The target is an HPt domain-containing protein from Gemmiger.

Target sequence: MEIQQICSLLEIDWQACVSRFSGNEGLYRRFLFRFPQDETWEQLARAWEQQDIPGVERGAHTLKGIAANLGLARLQADSAAVVDAVRAGRTEELPALMEQLTASCRLAREILSQPVD

Starting binder sequence: SSLDEEFYKKVKEIGEDEAKQDPDFDPEKFVKEMRSIYENLKKENGSPDSPFIKALLKEIAEFLRDRRKKKKKQ

In silico complex, binder last:
Amino acid sequence: MEIQQICSLLEIDWQACVSRFSGNEGLYRRFLFRFPQDETWEQLARAWEQQDIPGVERGAHTLKGIAANLGLARLQADSAAVVDAVRAGRTEELPALMEQLTASCRLAREILSQPVD
Amino acid sequence: SSLDEEFYKKVKEIGEDEAKQDPDFDPEKFVKEMRSIYENLKKENGSPDSPFIKALLKEIAEFLRDRRKKKKKQ
Repeated sequence: MEIQQICSLLEIDWQACVSRFSGNEGLYRRFLFRFPQDETWEQLARAWEQQDIPGVERGAHTLKGIAANLGLARLQADSAAVVDAVRAGRTEELPALMEQLTASCRLAREILSQPVD
Repeated sequence: SSLDEEFYKKVKEIGEDEAKQDPDFDPEKFVKEMRSIYENLKKENGSPDSPFIKALLKEIAEFLRDRRKKKKKQ
């Protein structure tokens, strides 16, 4: 899969991300493509399965930060929505919000696990 | 913060170790670049947590290792 296809599928602004890494495209690329190996998703999924709401907040907050630095805008927004709902005590919204977060996270992990030309 | 100081200290150590292996490597330029990246990430997201700092330091070290391997094949 080409970088342009990945950017289109994940809505990555490549120039903005490289600029955030002070023009070091190589370092940004390394950090981006290691995202599928990050354990935060499994930890968050486990917390949700166990109804560990503080653990859900911590995992979603970590994913929000990772997504922001990598330019994964959809994952960032979905992670932020979970964090905001927990902090506001709106736990009745969490099943739907976690479905959205799960979908965006799985999509990003799948796309970033593919071979890159 | 103490996490910021940890990052800056580790980056300096990484640069010094690389300079021992590559006489053309400029550790002061490297440290300046890495600090700039770190500050940009902080502006975007606030102060990073410890797992993020550890991941970033790991990727920096691996980036330098791969760069050195490419130079040896020339």

All structures and outcomes here are computed, so they reflect predicted interface quality and rest on no experiment.

The first mutant, D66E in the binder's third helix, is predicted to be harmless, with no real gain. Aspartate and glutamate both form a salt bridge with target R30, so the extra methylene seems easy to accommodate. Elsewhere, binder E44 loses touch with target R20, and binder E62 gives up its salt bridge to target R34. The starting design remains the incumbent.

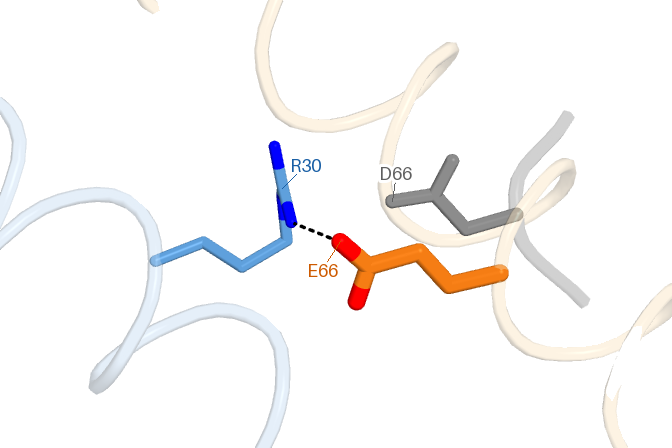
D66E beside target R30, with the old side chain in gray, the new one in orange and the target residue in blue. Throughout, dashed lines are the polar contacts of just the one model drawn; the description keeps to bonds found in a majority of the models.

E59K, on the same helix, has a strongly negative predicted effect. The glutamate pairs with target R30 and R34 and lies against target F31, whereas the lysine mutant cannot be placed on the target with confidence. The likely cause is a positive charge facing arginines that previously had an acidic partner.

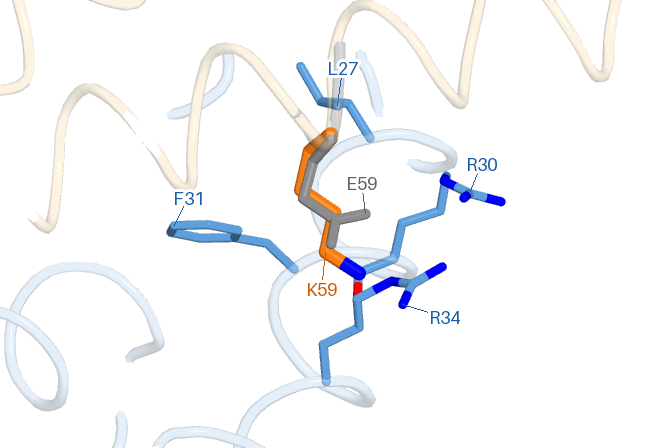
E59K laid onto the earlier design's pose, with target L27, R30, F31 and R34.

In the binder's second helix, E44T is predicted to be helpful. Glutamate only rests against target R20. Threonine keeps that contact, adds a hydrogen bond to it and also fits against target A68 and N69. This closer fit apparently outweighs the loss of the hydrogen bond from binder N45 to target N69 and the salt bridge from binder E62 to target R34. The mutant becomes the incumbent.

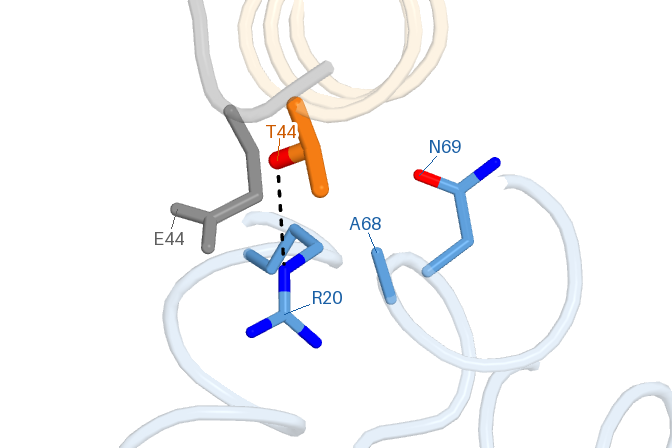
E44T with target R20, A68 and N69.

For L41D, a turn earlier in that helix, the predicted effect is about neutral. Leucine sits among target R20, F21 and N69, and aspartate exchanges that packing for a hydrogen bond to N69. The wider interface shifts too: binder P51, F52 and L56 gain contacts with target T62, F21 and L27, respectively, while binder E33, M34 and S36 lose theirs. Gains and losses may cancel, and leucine is retained.

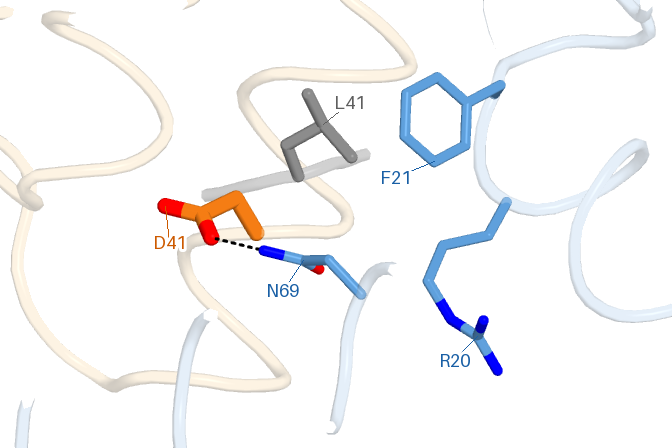
L41D among target R20, F21 and N69.

T44M is predicted to be harmful. Methionine still reaches target R20 and A68, but it lacks threonine's hydrogen bond to R20 and its contact with target N69. A longer, nonpolar side chain seems a poor replacement where the arginine offers a polar interaction.

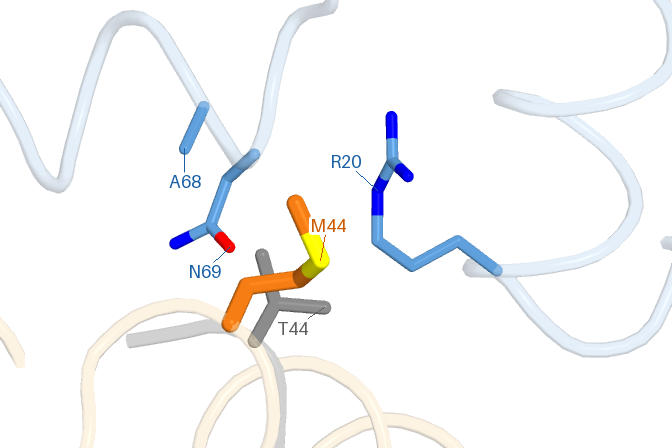
T44M next to target R20, A68 and N69.

The double mutant N45A/K58E has a strongly positive predicted effect. Alanine lies against target G65 just as asparagine does. On the third helix, a lysine close to the like charge of target R34 becomes a glutamate that forms a salt bridge with it, and binder E62 gains a contact with target R30. Turning repulsion into attraction is an appealing explanation, but neither substitution is tested alone, so the credit belongs to the pair. Both are carried forward.

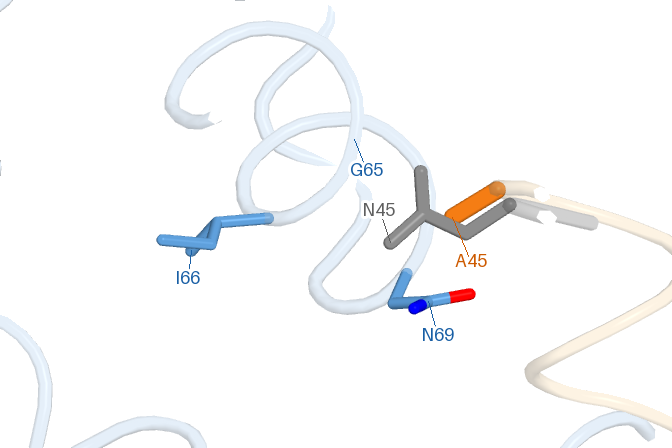
The N45A substitution with target G65, I66 and N69.

L41E is predicted to be very harmful. Glutamate keeps leucine's contacts with target F21 and N69 and hydrogen-bonds to the latter, but no longer meets target R20. Binder E33 and N40 lose their hydrogen bonds to target N24 and S22, and binder T44 parts from target N69. Since aspartate is tolerated in an earlier incumbent, charge alone is an unlikely explanation. Perhaps the longer side chain holds its carboxylate against the aromatic ring, where it is poorly solvated.

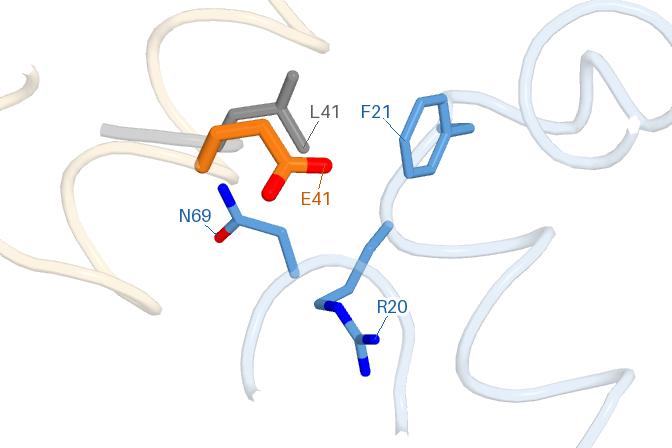
L41E with target R20, F21 and N69.

T44E, which restores the starting residue, has essentially no predicted effect. Threonine's hydrogen bond to target R20 and contact with target N69 go, as does the contact of binder E62 with target R30. This time, however, the glutamate forms a salt bridge with target R20 and touches target A68, neither of which it does in the starting design. That may be why it now matches threonine, which stays in the incumbent.

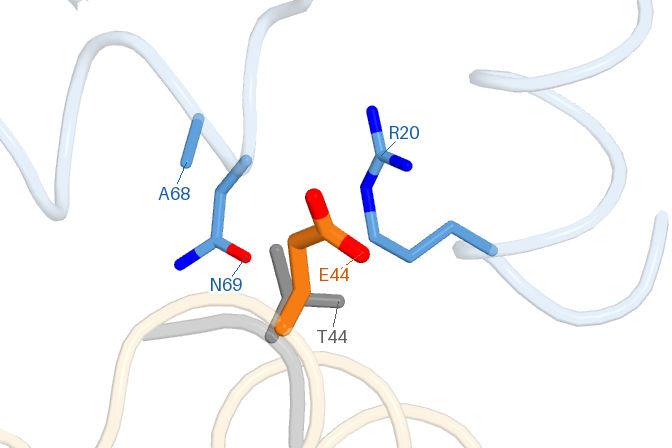
T44E alongside target R20, A68 and N69.

With I37N/I60F, the predicted effect is strongly negative. In the incumbent, I37 covers target F21 and S22 while I60 leans on target L27, and the mutant has no reliably modelled binding position. A polar amide on a hydrophobic patch could be responsible, as could a bulky ring in an isoleucine's space, but their effects cannot be separated.

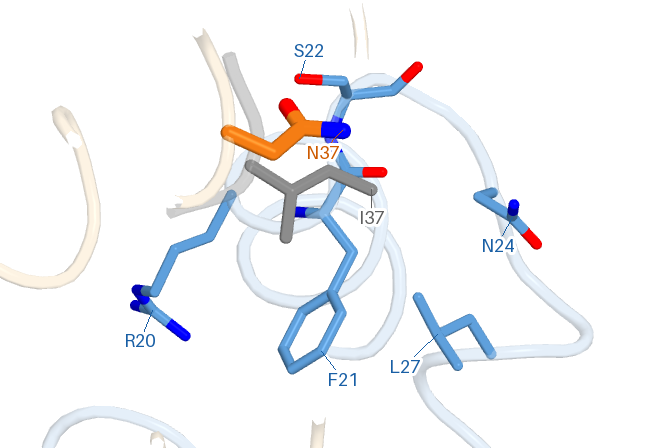
I37N laid onto the earlier design's pose, with target R20, F21, S22, N24 and L27.

F63N, in the third helix, is predicted to be helpful. Phenylalanine spreads across target G26, L27 and R30, and asparagine retains L27 and R30 without adding anything, so the contacts do not explain the gain. A smaller, polar residue may simply suit a spot beside a charged side chain. The substitution joins the incumbent.

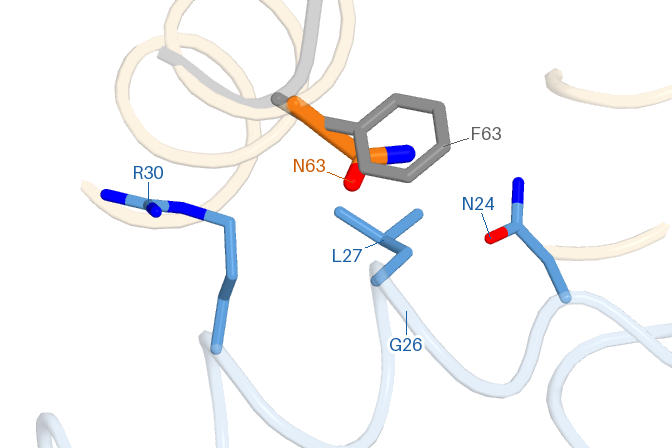
F63N near target N24, G26, L27 and R30.

Earlier in the same helix, F52L has a negative predicted effect. Phenylalanine touches target F31, whereas leucine also reaches target I66, N69 and L70, and binder P51 meets target T62 and I66. Meanwhile binder M34 leaves target L27, and binder N40 and T44 lose hydrogen bonds to target S22 and R20. The extra local packing seems to come at the expense of the second helix.

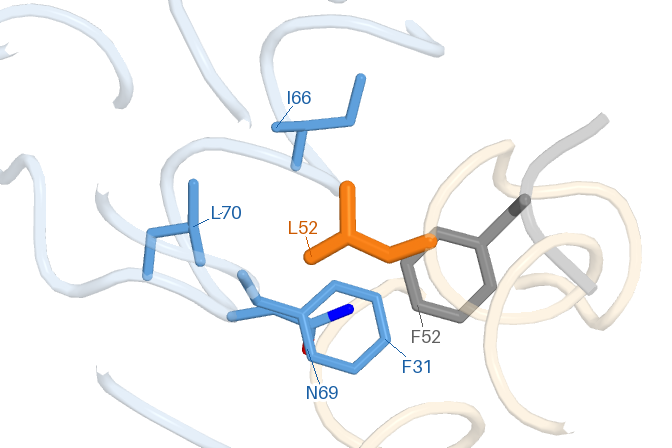
F52L with target F31, I66, N69 and L70.

The pair T44V/D66N is predicted to be harmful. Valine preserves threonine's packing against target R20, A68 and N69, but has no hydroxyl for the hydrogen bond to R20. Asparagine only grazes target R30, where aspartate makes a salt bridge. Each substitution roughly keeps a shape while removing a polar interaction, and either or both could account for the decline.

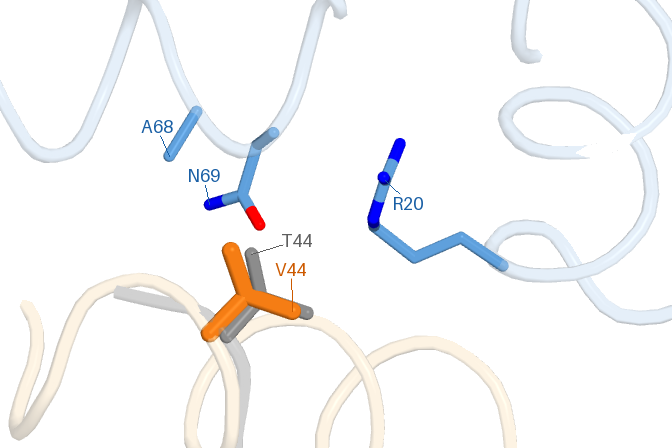
The T44V substitution beside target R20, A68 and N69.

D66E, now made in the current incumbent, is again neutral in its predicted effect. Either acid pairs with target R30, which suggests that side-chain length matters little as long as the charge can reach the arginine. Aspartate stays.

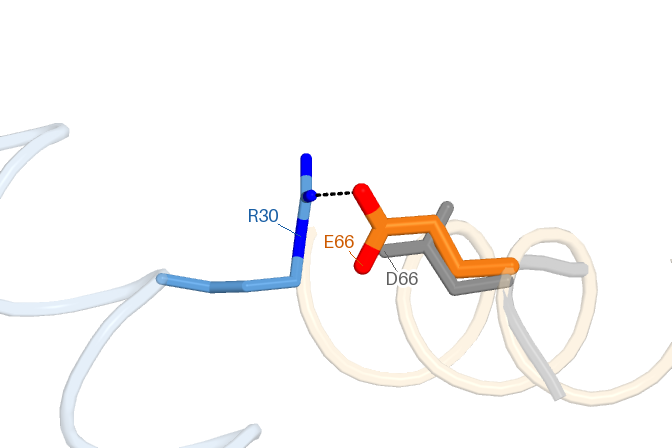
D66E and target R30.

The predicted effect of I37P is strongly negative. Isoleucine's contacts with target F21 and S22 give way to a complex whose arrangement is uncertain. Proline lacks the backbone NH that a helix needs for hydrogen bonding, so it probably distorts the second helix as well as removing a useful hydrophobic side chain.

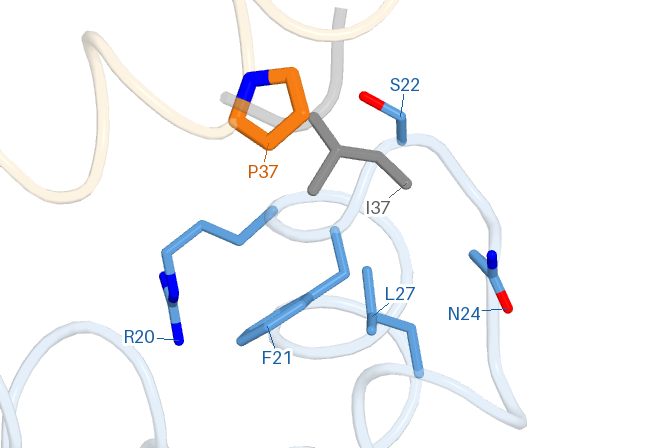
I37P with target R20, F21, S22, N24 and L27.

A45E is predicted to be harmful. Alanine sits against target G65, while glutamate instead lies along target K64 and forms a salt bridge with it. Next door, binder T44 gains a hydrogen bond to target N69 but loses its packing against target R20. The new charge pair apparently does not repay the disturbance to the local fit.

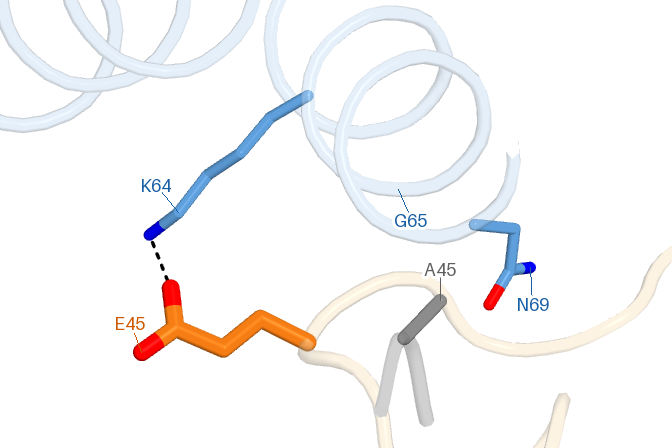
A45E near target K64, G65 and N69.

M34I, in the second helix, is predicted to be harmless but brings no benefit. Methionine rests on target L27, which the shorter isoleucine hardly reaches. That contact therefore seems to contribute little, and the incumbent is unchanged.

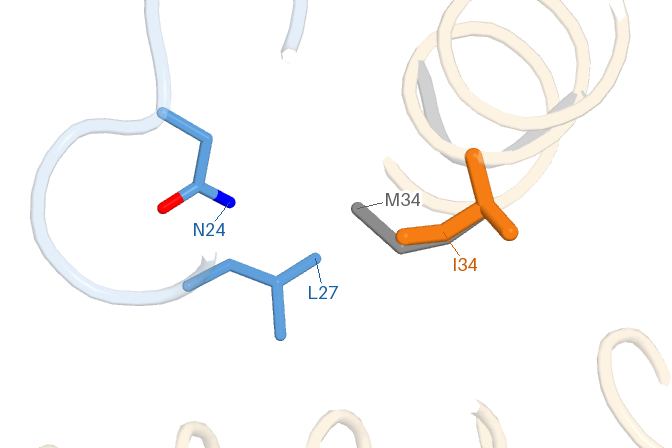
M34I with target N24 and L27.

For I37V the predicted effect is negligible. Valine holds on to target F21, although it loses target S22, and binder E33 no longer hydrogen-bonds to target N24. A branched hydrophobic residue against the aromatic ring appears to be enough here. The incumbent keeps its isoleucine.

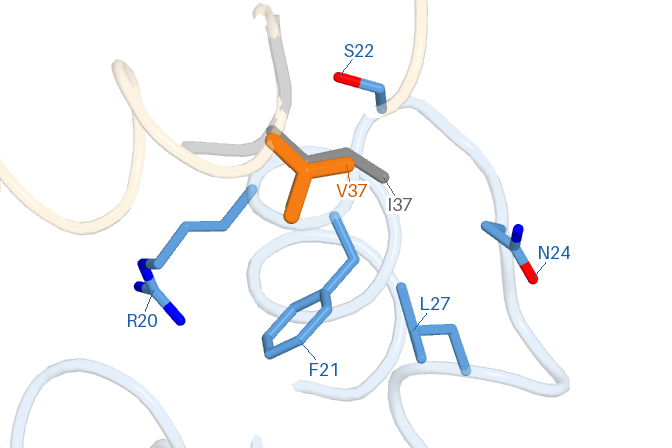
I37V among target R20, F21, S22, N24 and L27.

Together, L56E/E59S are predicted to be very harmful. Both positions still touch target F31, but position 56 now brings a charge to the ring, and serine offers only a hydrogen bond to target R34 in place of salt bridges to target R30 and R34. Binder E62 picks up a salt bridge to target R34, while binder N40, A55 and N63 lose contacts with target S22, R34 and L27, respectively. Losing the acid at 59 would fit the E59K result, though L56E may share the blame.

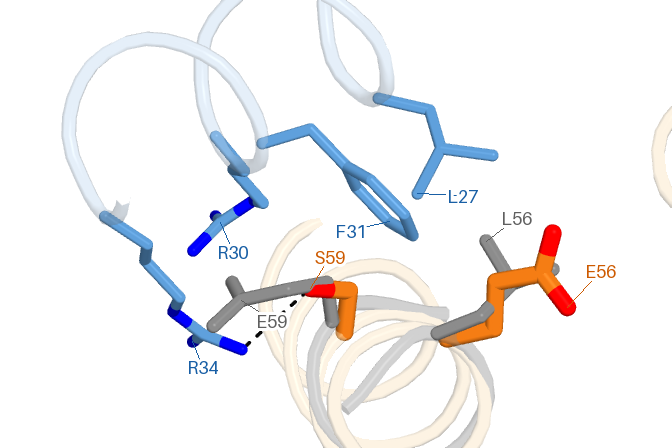
L56E/E59S with target L27, R30, F31 and R34.

E33Q has a neutral predicted effect. Glutamine maintains the hydrogen bond to target N24 and adds one to the backbone of target S22. This target loop seems not to need a charged partner, and the added bond brings no evident advantage, so the substitution is not kept.

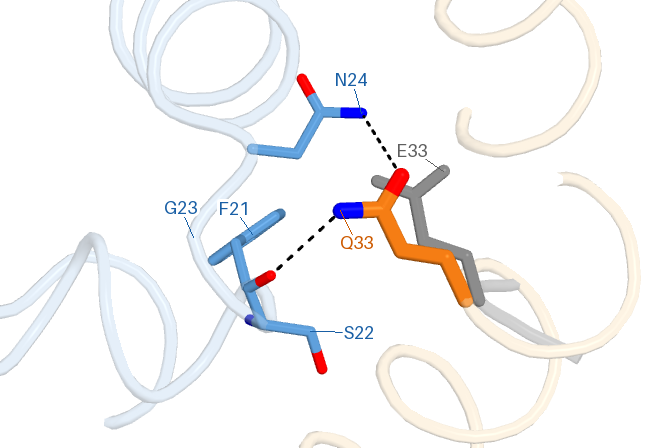
E33Q beside target F21, S22, G23 and N24.

The best design overall is thus E44T/N45A/K58E/F63N. Its interface is modelled with confidence, and the combined predicted effect relative to the start is strongly positive.

Final binder sequence: SSLDEEFYKKVKEIGEDEAKQDPDFDPEKFVKEMRSIYENLKKTAGSPDSPFIKALLEEIAENLRDRRKKKKKQ

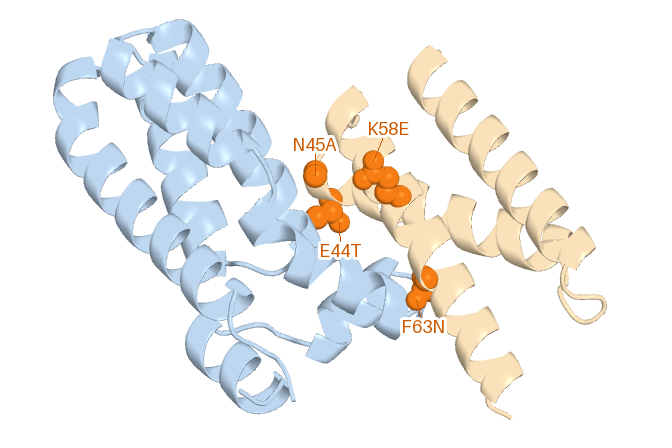
The final complex, with the target in pale blue, the binder in pale orange and the side chains that differ from the start as orange spheres.

The predictions favor a binder that surrounds a hydrophobic center with well-placed polar groups. On the third helix, acids at 58, 59 and 66 meet target R30 and R34. The evidence is clearest for E59, and either acid serves at 66. In the center, binder I37 and L41 cover target F21, binder F52 and L56 cover target F31, and binder I60 meets target L27. Position 37 accepts isoleucine or valine, while 52 prefers phenylalanine to leucine.

On the second helix, S36 and N40 hydrogen-bond to target S22, though neither is varied. Position 44 does best with a side chain that makes a polar interaction with target R20, either threonine or, in the later background, glutamate. Alanine suits position 45 against target G65. Positions 33 and 34 tolerate conservative changes, and back on the third helix asparagine is favored over phenylalanine at 63.

The predictions argue against a positive charge facing the target's arginines, proline at 37, and glutamate at 41 or 45. They also disfavor I37N/I60F, T44V/D66N and L56E/E59S as pairs. Additional packing or a new salt bridge is not enough in itself, and appears to be a poor trade when it displaces the second helix's existing contacts around target R20 and S22.